A binder at this site on the DUF4253 domain-containing protein from Chitinophaga had to meet two kinds of chemistry at once: aromatic and aliphatic side chains that favor burial, and neighboring acidic groups that need water or a polar partner. All structures and binding outcomes here came from prediction, not measurement.

Target sequence: MSRILLSLSLATVLCSCGVSGKQKFPSSAKDYALADAMHYDHTVIDALREIVPGNINRLKPTSDEAIDNTKLGDALQFEYEINAENAEYYEQLRSSLKKQGYLLFKSEENFGTTPDKFAVLKSKDQFDIVKFRATTGANYNISNDSIMLKLHEWYGEQPFDITGADADWVEVHLLKITHPTAQSFAKEVSAFCPDLIEQGAETEENLAAEMMQTRRLFLWWD

Starting minibinder: MEEKLKEKVKKAKPSEKNAIGVEFLENGFTVAEAKKIFREERPDLPLSYKDSHFIVRAVRKLKKK

Computed backbone of the complex, before any changes:
């Protein structure tokens, strides 16, 4: 009459066998408790701990009286430094989380002064990243809704992944940008985000060249 | 002054890039001039338009003091 005990033992052993996605850091009880409090899967914690050594914290939706983003819930946030050695692991993590219904993005850009911060949001809609961060171009009287609508329009022409957002910037990875389309796209984005030219690339031609070279677009309203 | 800043660019680690960019602007160079020098001395470590954003904002905040 001891068959039940043997079955339980076998189930627990299967969780530890030969996982090819080796965790460099342990998932803690504190991490799992945080995930439980947020209704996040423990597999999200385990995926993060493949590469994330430091604290994992709770990040609330950015408060804005004009934006009702509280229904998105909280995100996980952590410090991380991307370099040439680990960039591939970060992109593998982002892809893995996306398959599980979670979005990984840069939540704070510190320009080399302190580690950047990254966040994981439970969502299948990447535009929720911009709503969660309540991004605006306040100095240009550009609302979060206007940014969201413009990004939706651009996505139809230039598919992208949203890879970061904060209060006044959005960063995307351009998936299918080509040399001819980069010229016209640089004109469109610079009209909506004048700081790209005025404080950044100086000309539409330079902006197009940087988009082609990097496959990135960083929108900011200063 | 320009020669001193060029030597900093030649020896710069990636983590020092934006601070050196700020130093160029503090010494009266434009962003375009700083970008040109980085491109010429360190083609492996250019100042992007994103770097320009940070550098300009940092200098602007210093001038308010």
């Amino acid at each position: 009459m001891s068959r039940i005990l043997l079955s339980l033992s076998l189930a627990t052993v299967l969780c530890s066998c030969g996982v090819s996605g080796k965790q460099k850091f342990p998932s803690s009880a504190k991490d799992y408790a945080l995930a439980d409090a947020m209704h996040y899967d423990h597999t999200v914690i385990d995926a993060l701990r493949e590469i994330v050594p430091g604290n994992i914290n709770r990040l609330k939706p950015t408060s804005d009286e004009a934006i009702d983003n509280t229904k998105l819930g909280d995100a996980l946030q952590f410090e991380y430094e991307i370099n040439a050695e680990n960039a591939e692991y970060y992109e593998q993590l982002r892809s893995s989380l996306k398959k599980q219904g979670y979005l990984l993005f840069k939540s704070e850009e510190n320009f080399g002064t302190t580690p950047d911060k990254f966040a994981v949001l439970k969502s299948k809609d990447q535009f929720d990243i911009v709503k969660f961060r309540a991004t605006t171009g306040a100095n240009y009287n550009i609302s979060n809704d206007s940014i969201m609508l413009k990004l939706h329009e651009w996505y139809g022409e230039q598919p992208f992944d949203i890879t970061g957002a904060d209060a006044d910037w959005v960063e995307v990875h351009l998936l299918k940008i080509t040399h001819p389309t980069a010229q016209s796209f640089a004109k469109e984005v610079s009209a909506f985000c004048p700081d790209l030219i005025e404080q950044g690339a100086e000309t539409e031609e330079n902006l197009a060249a940087e988009m082609m070279q990097t496959r990135r677009l960083f929108l900011w309203w200063d | 002054m320009e020669e001193k800043l060029k030597e900093k660019v030649k020896k710069a680690k990636p983590s020092e890039k934006n601070a050196i960019g700020v130093e160029f602007l503090e010494n009266g160079f434009t962003v375009a001039e700083a970008k040109k020098i980085f491109r010429e001395e360190r083609p492996d470590l250019p100042l992007s338009y994103k770097d320009s954003h940070f550098i300009v904002r940092a200098v602007r905040k210093l001038k308010k003091k």

The binder had 65 residues, so every residue numbered above 100 belongs to the target. Each candidate was made from the parent, the best design up to that point.

The first candidate carried Y49W+S52H, both in helix 4, the main contact helix. Y49 had lain among L196, G200, A201, L207 and F218, and S52 against G200. Compared with the parent, the candidate showed a predicted loss of affinity. No reliable pose emerged. The larger rings may have crowded the surface around G200, though neither edit could be blamed alone.

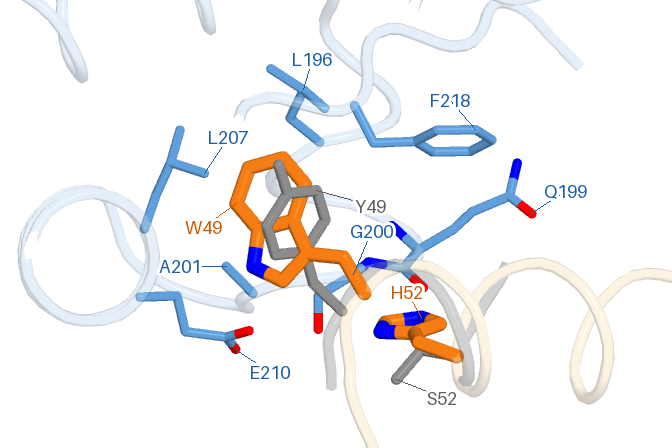
Y49W+S52H laid onto the parent's pose near L196, G200 and F218, with old side chains gray, new ones orange and target residues blue. These views use one predicted model apiece and draw its polar contacts as dashes; the description keeps to bonds found in a majority of the models.

S52N+R57P+R60E changed the same serine, an arginine salt-bridged to D168 and D222, and another that grazed Q199. These edits were predicted to lower binding, and the binder's placement became uncertain. Proline probably disturbed helix 4, while glutamate added negative charge near an acidic patch.

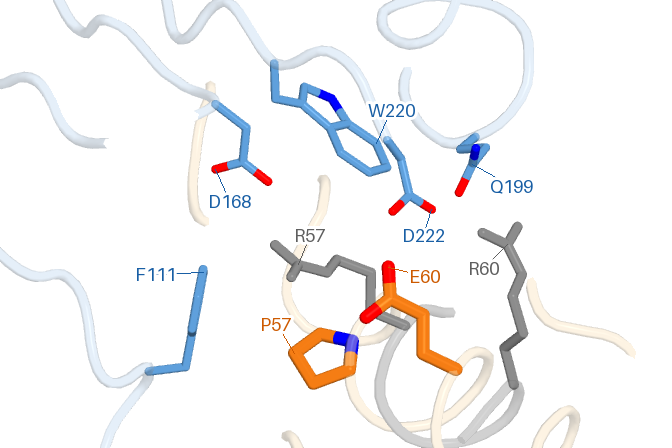
R57P+R60E laid onto the parent's pose beside D168, Q199 and D222.

K50A+R57K+R60K turned both arginines into lysines and removed K50, which had paired with E109 and E171. The computed effect was unfavorable, with no dependable pose. Charge survived at 57 and 60, so arginine's reach and forked hydrogen bonding may have mattered.

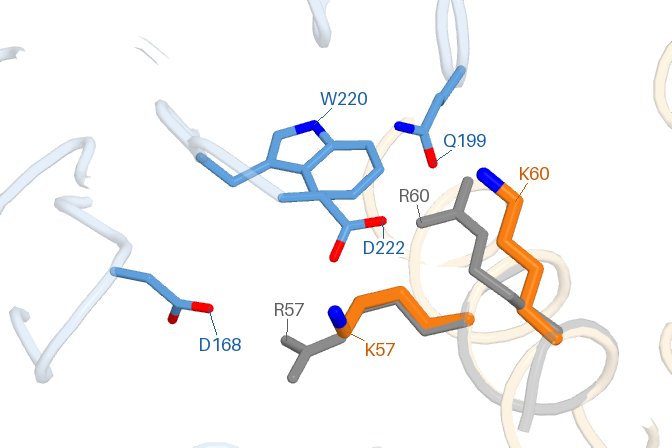
R57K+R60K laid onto the parent's pose near D168, W220 and D222.

S48R+S52H replaced a loop serine that brushed E210 and the helical serine facing G200. The candidate was modelled as binding more loosely and could not be placed with confidence. Histidine may have been too bulky at 52, but its effect was not isolated.

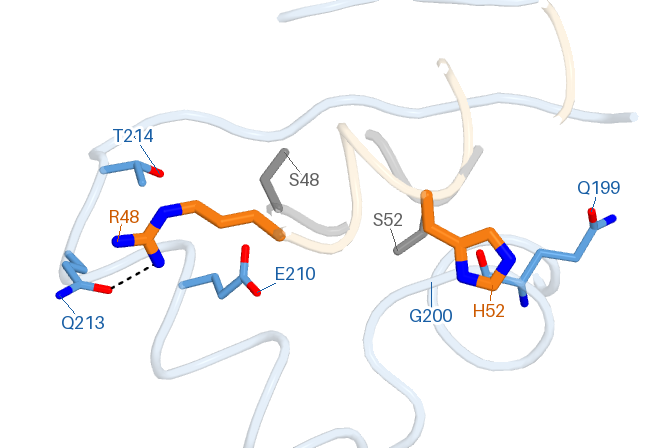
S48R+S52H with target residues Q199, G200, E210 and T214.

K50A alone removed the salt bridges to E109 and E171, along with a close approach to the positive K106. Predicted affinity was about unchanged, and the parent was kept. Alanine still touched F218, and the binder shifted, bringing R57 and A58 onto F111 but parting R57 from D222. New packing and reduced repulsion plausibly offset the lost ion pairs.

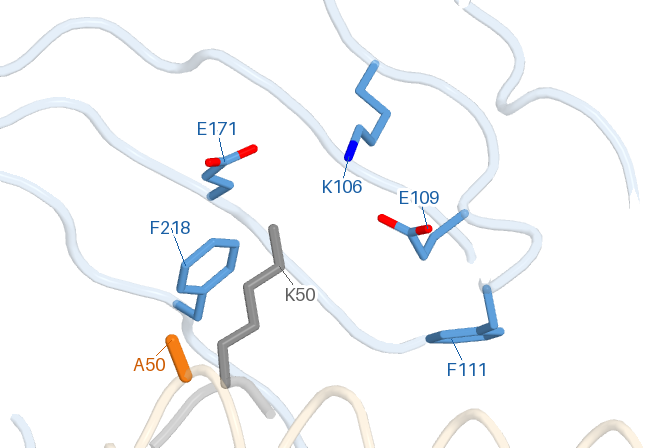
K50A among K106, E109, E171 and F218.

S15E+Y49R altered a helix 2 serine that skimmed G112 and the tyrosine in the pocket lined by L196, L207 and F218. The pair was expected to weaken binding and gave no trustworthy pose. Placing a charge among nonpolar side chains was the likelier cost.

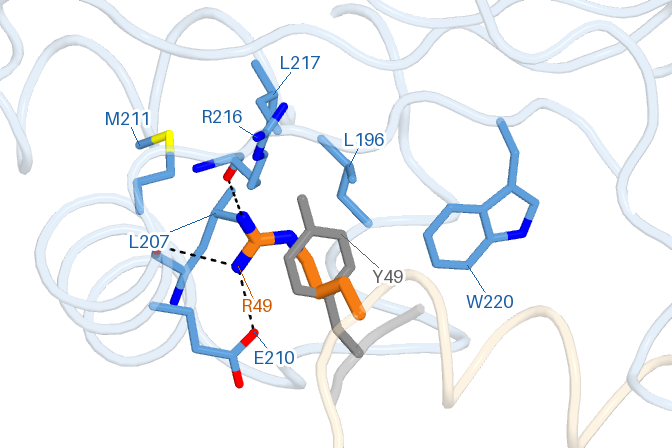
Y49R near L196, L207, E210 and W220.

S52I+R57K changed the serine against G200 and the arginine bridging D168 and D222. Its modelled effect was unfavorable, and the pose was unresolved. Either a branched side chain near the target backbone or the loss of arginine's geometry could have been responsible.

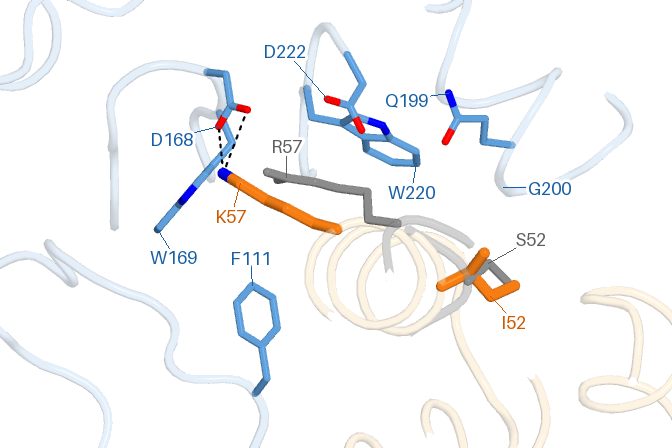
S52I+R57K beside D168, G200, W220 and D222.

H53Y+V56I enlarged two helix 4 residues that had rested on W220 and Q199, respectively. This candidate was predicted to bind more tightly and became the parent. Y53 packed against W169, F218 and W220 and hydrogen-bonded to D168, while I56 stayed on Q199. Fuller coverage of the aromatic cluster seemed the likely benefit, although the edits were not separated.

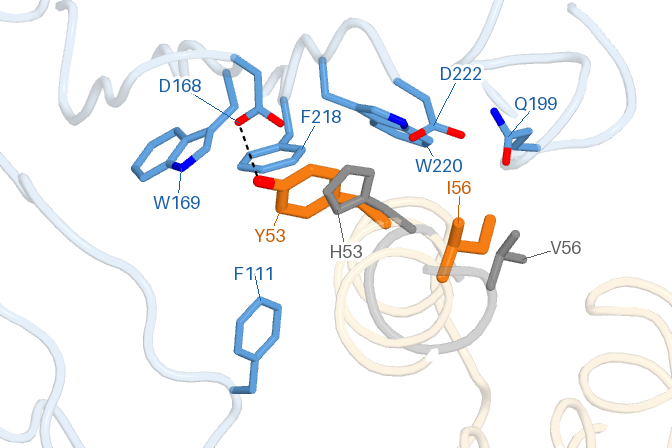
H53Y+V56I with D168, W169, Q199, F218 and W220.

K35S+Y53D replaced that tyrosine and a helix 3 lysine hydrogen-bonded to the G200 backbone. Relative to the parent, computed affinity fell sharply, and no convincing pose remained. Aspartate presumably gave up the aromatic packing and repelled D168, and losing K35 may have added to the cost.

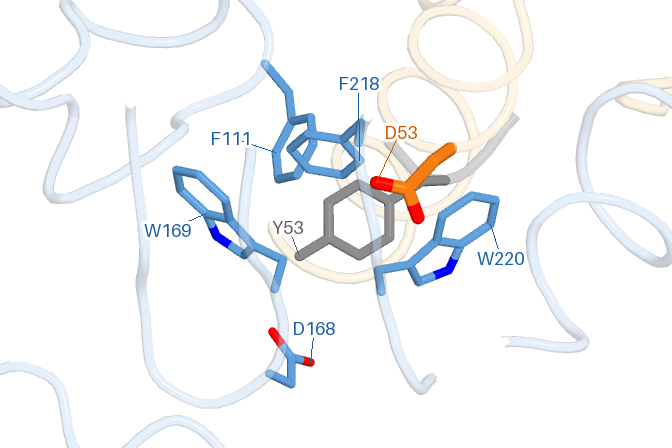
Y53D near F111, D168, W169 and W220.

Y49V shortened the pocket tyrosine, which had reached L207 and W220 and hydrogen-bonded to the F218 backbone. The edit was predicted to raise binding greatly and was carried forward. Valine lost those contacts but kept its packing on L196, G200, A201, E210 and F218. Elsewhere R39 paired with E202, K35 and S48 settled against the target, and Y53 lost its bond to D168. A smaller residue may have eased the overall fit, but the contacts did not fully explain so large a gain.

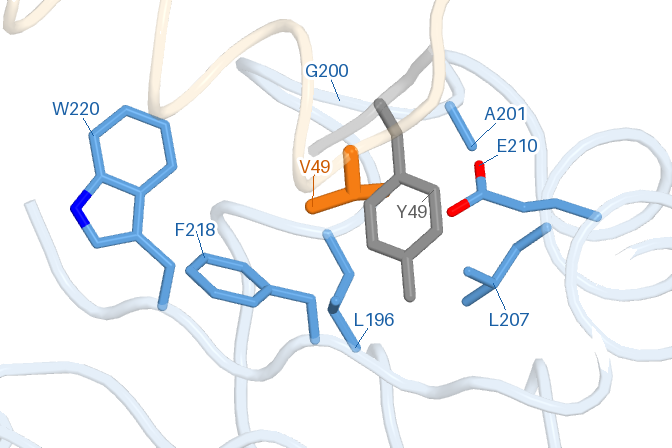
Y49V among L196, G200, A201, L207 and F218.

K50L+Y53L removed the lysine paired with E171 and the tyrosine spanning F111, W169, F218 and W220. The predicted effect was unfavorable. The binder shifted, with L50 against R216 and F218, and L53 leaving F111 and W169 for L196 and G200. Leucine apparently could not cover the aromatic cluster as the ring had.

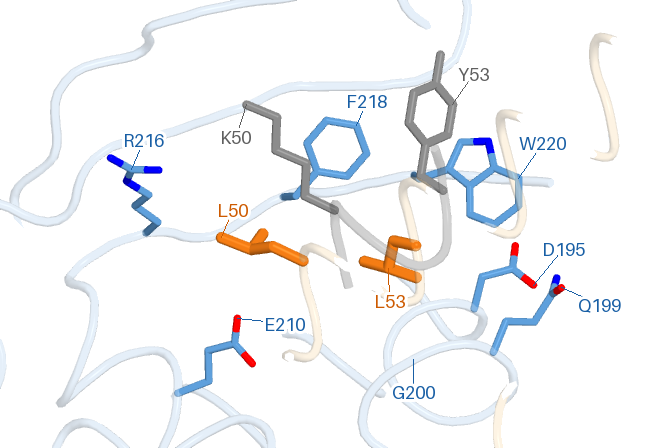
K50L+Y53L with G200, R216, F218 and W220.

S48L changed the loop serine, by then resting on E210. In the model, this candidate bound much like the parent, which was retained. Leucine added contact with T214 while V49 lost L196, perhaps an even trade.

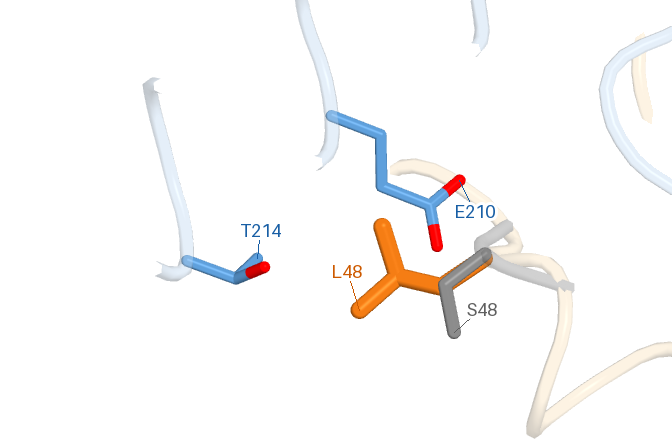
S48L beside E210 and T214.

Y53V removed the ring that lay across the aromatic cluster and hydrogen-bonded to W169. The candidate showed a large predicted loss of affinity. Valine still touched F111, F218 and W220 but no longer reached W169 or E109. This single edit gave the clearest sign that position 53 benefited from tyrosine's size, its hydroxyl or both.

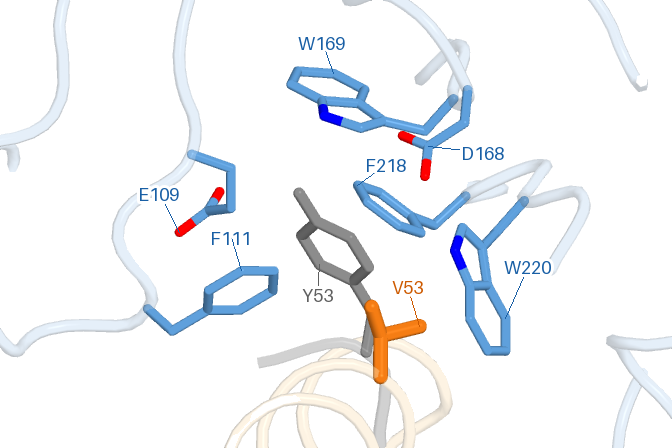
Y53V with E109, F111, W169, F218 and W220.

K50R+Y53L again changed the partner of E171 and the tyrosine on the cluster. Together they were expected to lower binding steeply. R50 preserved the salt bridge, but L53 lost F111 and W169, and the shifted pose separated R39 from E202. Keeping a positive charge at 50 seemingly could not make up for the missing ring.

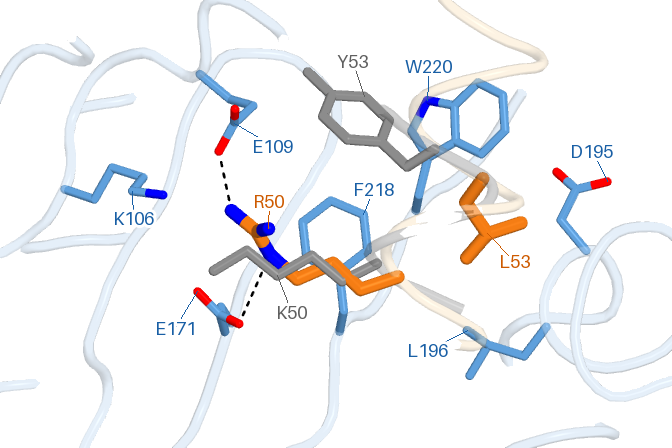
K50R+Y53L near K106, E171, F218 and W220.

K50F+A58V replaced the lysine lying against E171 and F218 and a helix 4 alanine touching F111. The computed effect was strongly unfavorable, with no reliable pose. Phenylalanine may have crowded E171 without balancing its charge, or valine may have pressed too hard on F111.

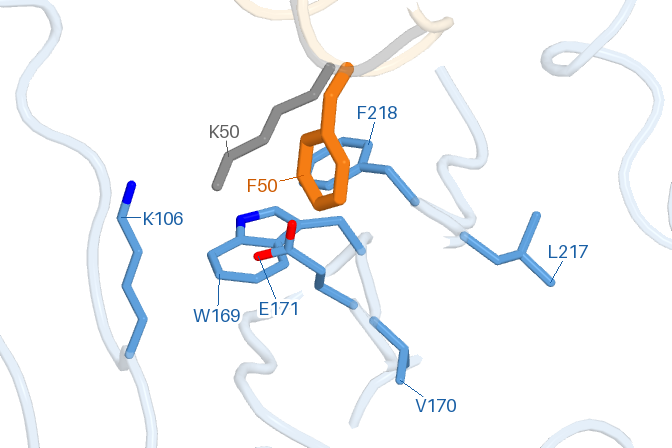
K50F laid onto the parent's pose beside K106, E171 and F218.

K50A+R60K altered two salt-bridging residues, K50 at E171 and R60, which by now reached D222. The candidate was predicted to bind far more loosely, and its placement was uncertain. K50A had been neutral in the starting design, so either arginine mattered at 60 or this parent depended more on K50.

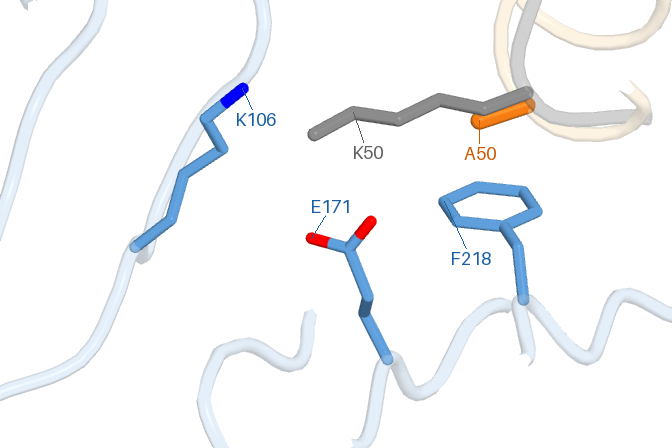
K50A with K106, E171 and F218.

A19F+S48L+V49Y changed a helix 2 alanine with no consistent target contact, the serine on E210 and the pocket valine. The candidate showed a predicted gain in affinity and became the parent. F19 reached T113, L48 met T214, and Y49 recovered L207, W220 and the F218 backbone bond. N18 also bonded to the F111 backbone, while K35 and K50 paired with E210 and E109. Since S48L alone had been neutral and valine had earlier beaten tyrosine, the benefit probably depended on F19 or on the combination.

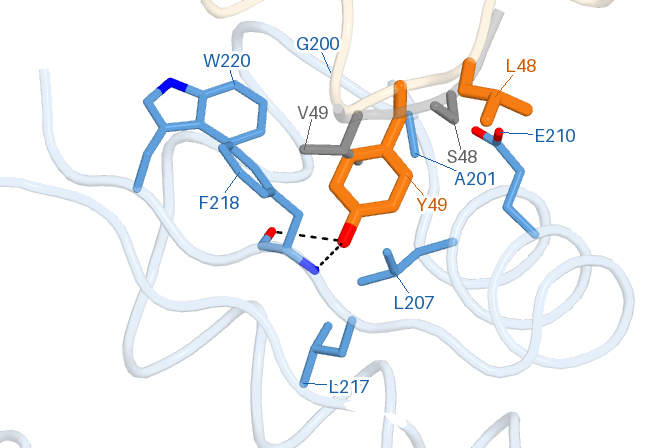
S48L+V49Y with L207, E210, F218 and W220.

Y49R replaced the restored tyrosine, which lay among L196, L207, F218 and W220. The edit was predicted to reduce binding severely and left no credible pose. This supported the inference that the pocket disfavored a buried charge, even with E210 nearby.

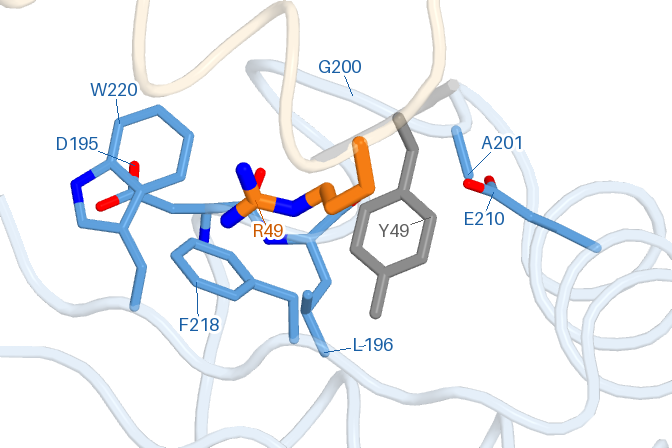
Y49R near L196, G200, E210 and F218.

The best design overall was the start plus A19F+S48L+H53Y+V56I. It had a confidently modelled interface and was predicted to bind far better than the start.

Final sequence: MEEKLKEKVKKAKPSEKNFIGVEFLENGFTVAEAKKIFREERPDLPLLYKDSYFIIRAVRKLKKK

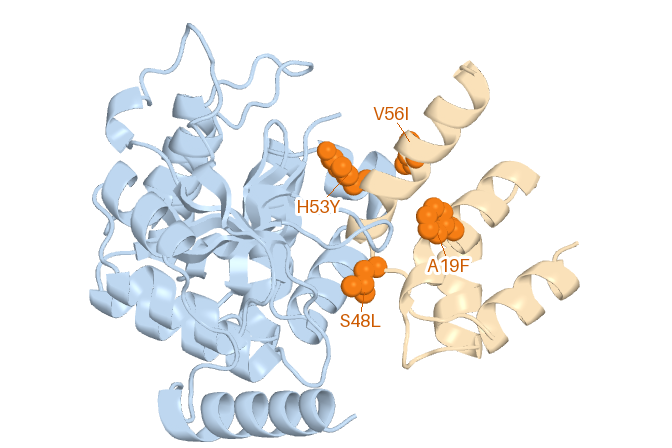
The final complex, with the target pale blue, the binder pale orange and the side chains changed by A19F+S48L+H53Y+V56I as orange spheres.

The predictions favored an interface carried by binder positions 49 and 53. Position 53 did best as tyrosine, spread across the target's F111, W169, F218 and W220. Position 49 suited an uncharged residue that fitted the pocket, valine or tyrosine depending on the rest of the binder. Around these, the best design met the acidic rim with positive side chains: K35 at E210, K50 at E109 and E171, and R57 and R60 at the D168 and D222 patch. F19, L48 and I56 supplied nonpolar packing at the edges, though none was shown to help alone.

The predictions argued most clearly against arginine at 49 and smaller, nonaromatic residues at 53. On the weaker evidence of combined edits, they also disfavored tryptophan at 49, bulky nonpolar residues at 50, anything tried in place of the small serine at 52, and replacing the arginines at 57 and 60, even with lysine.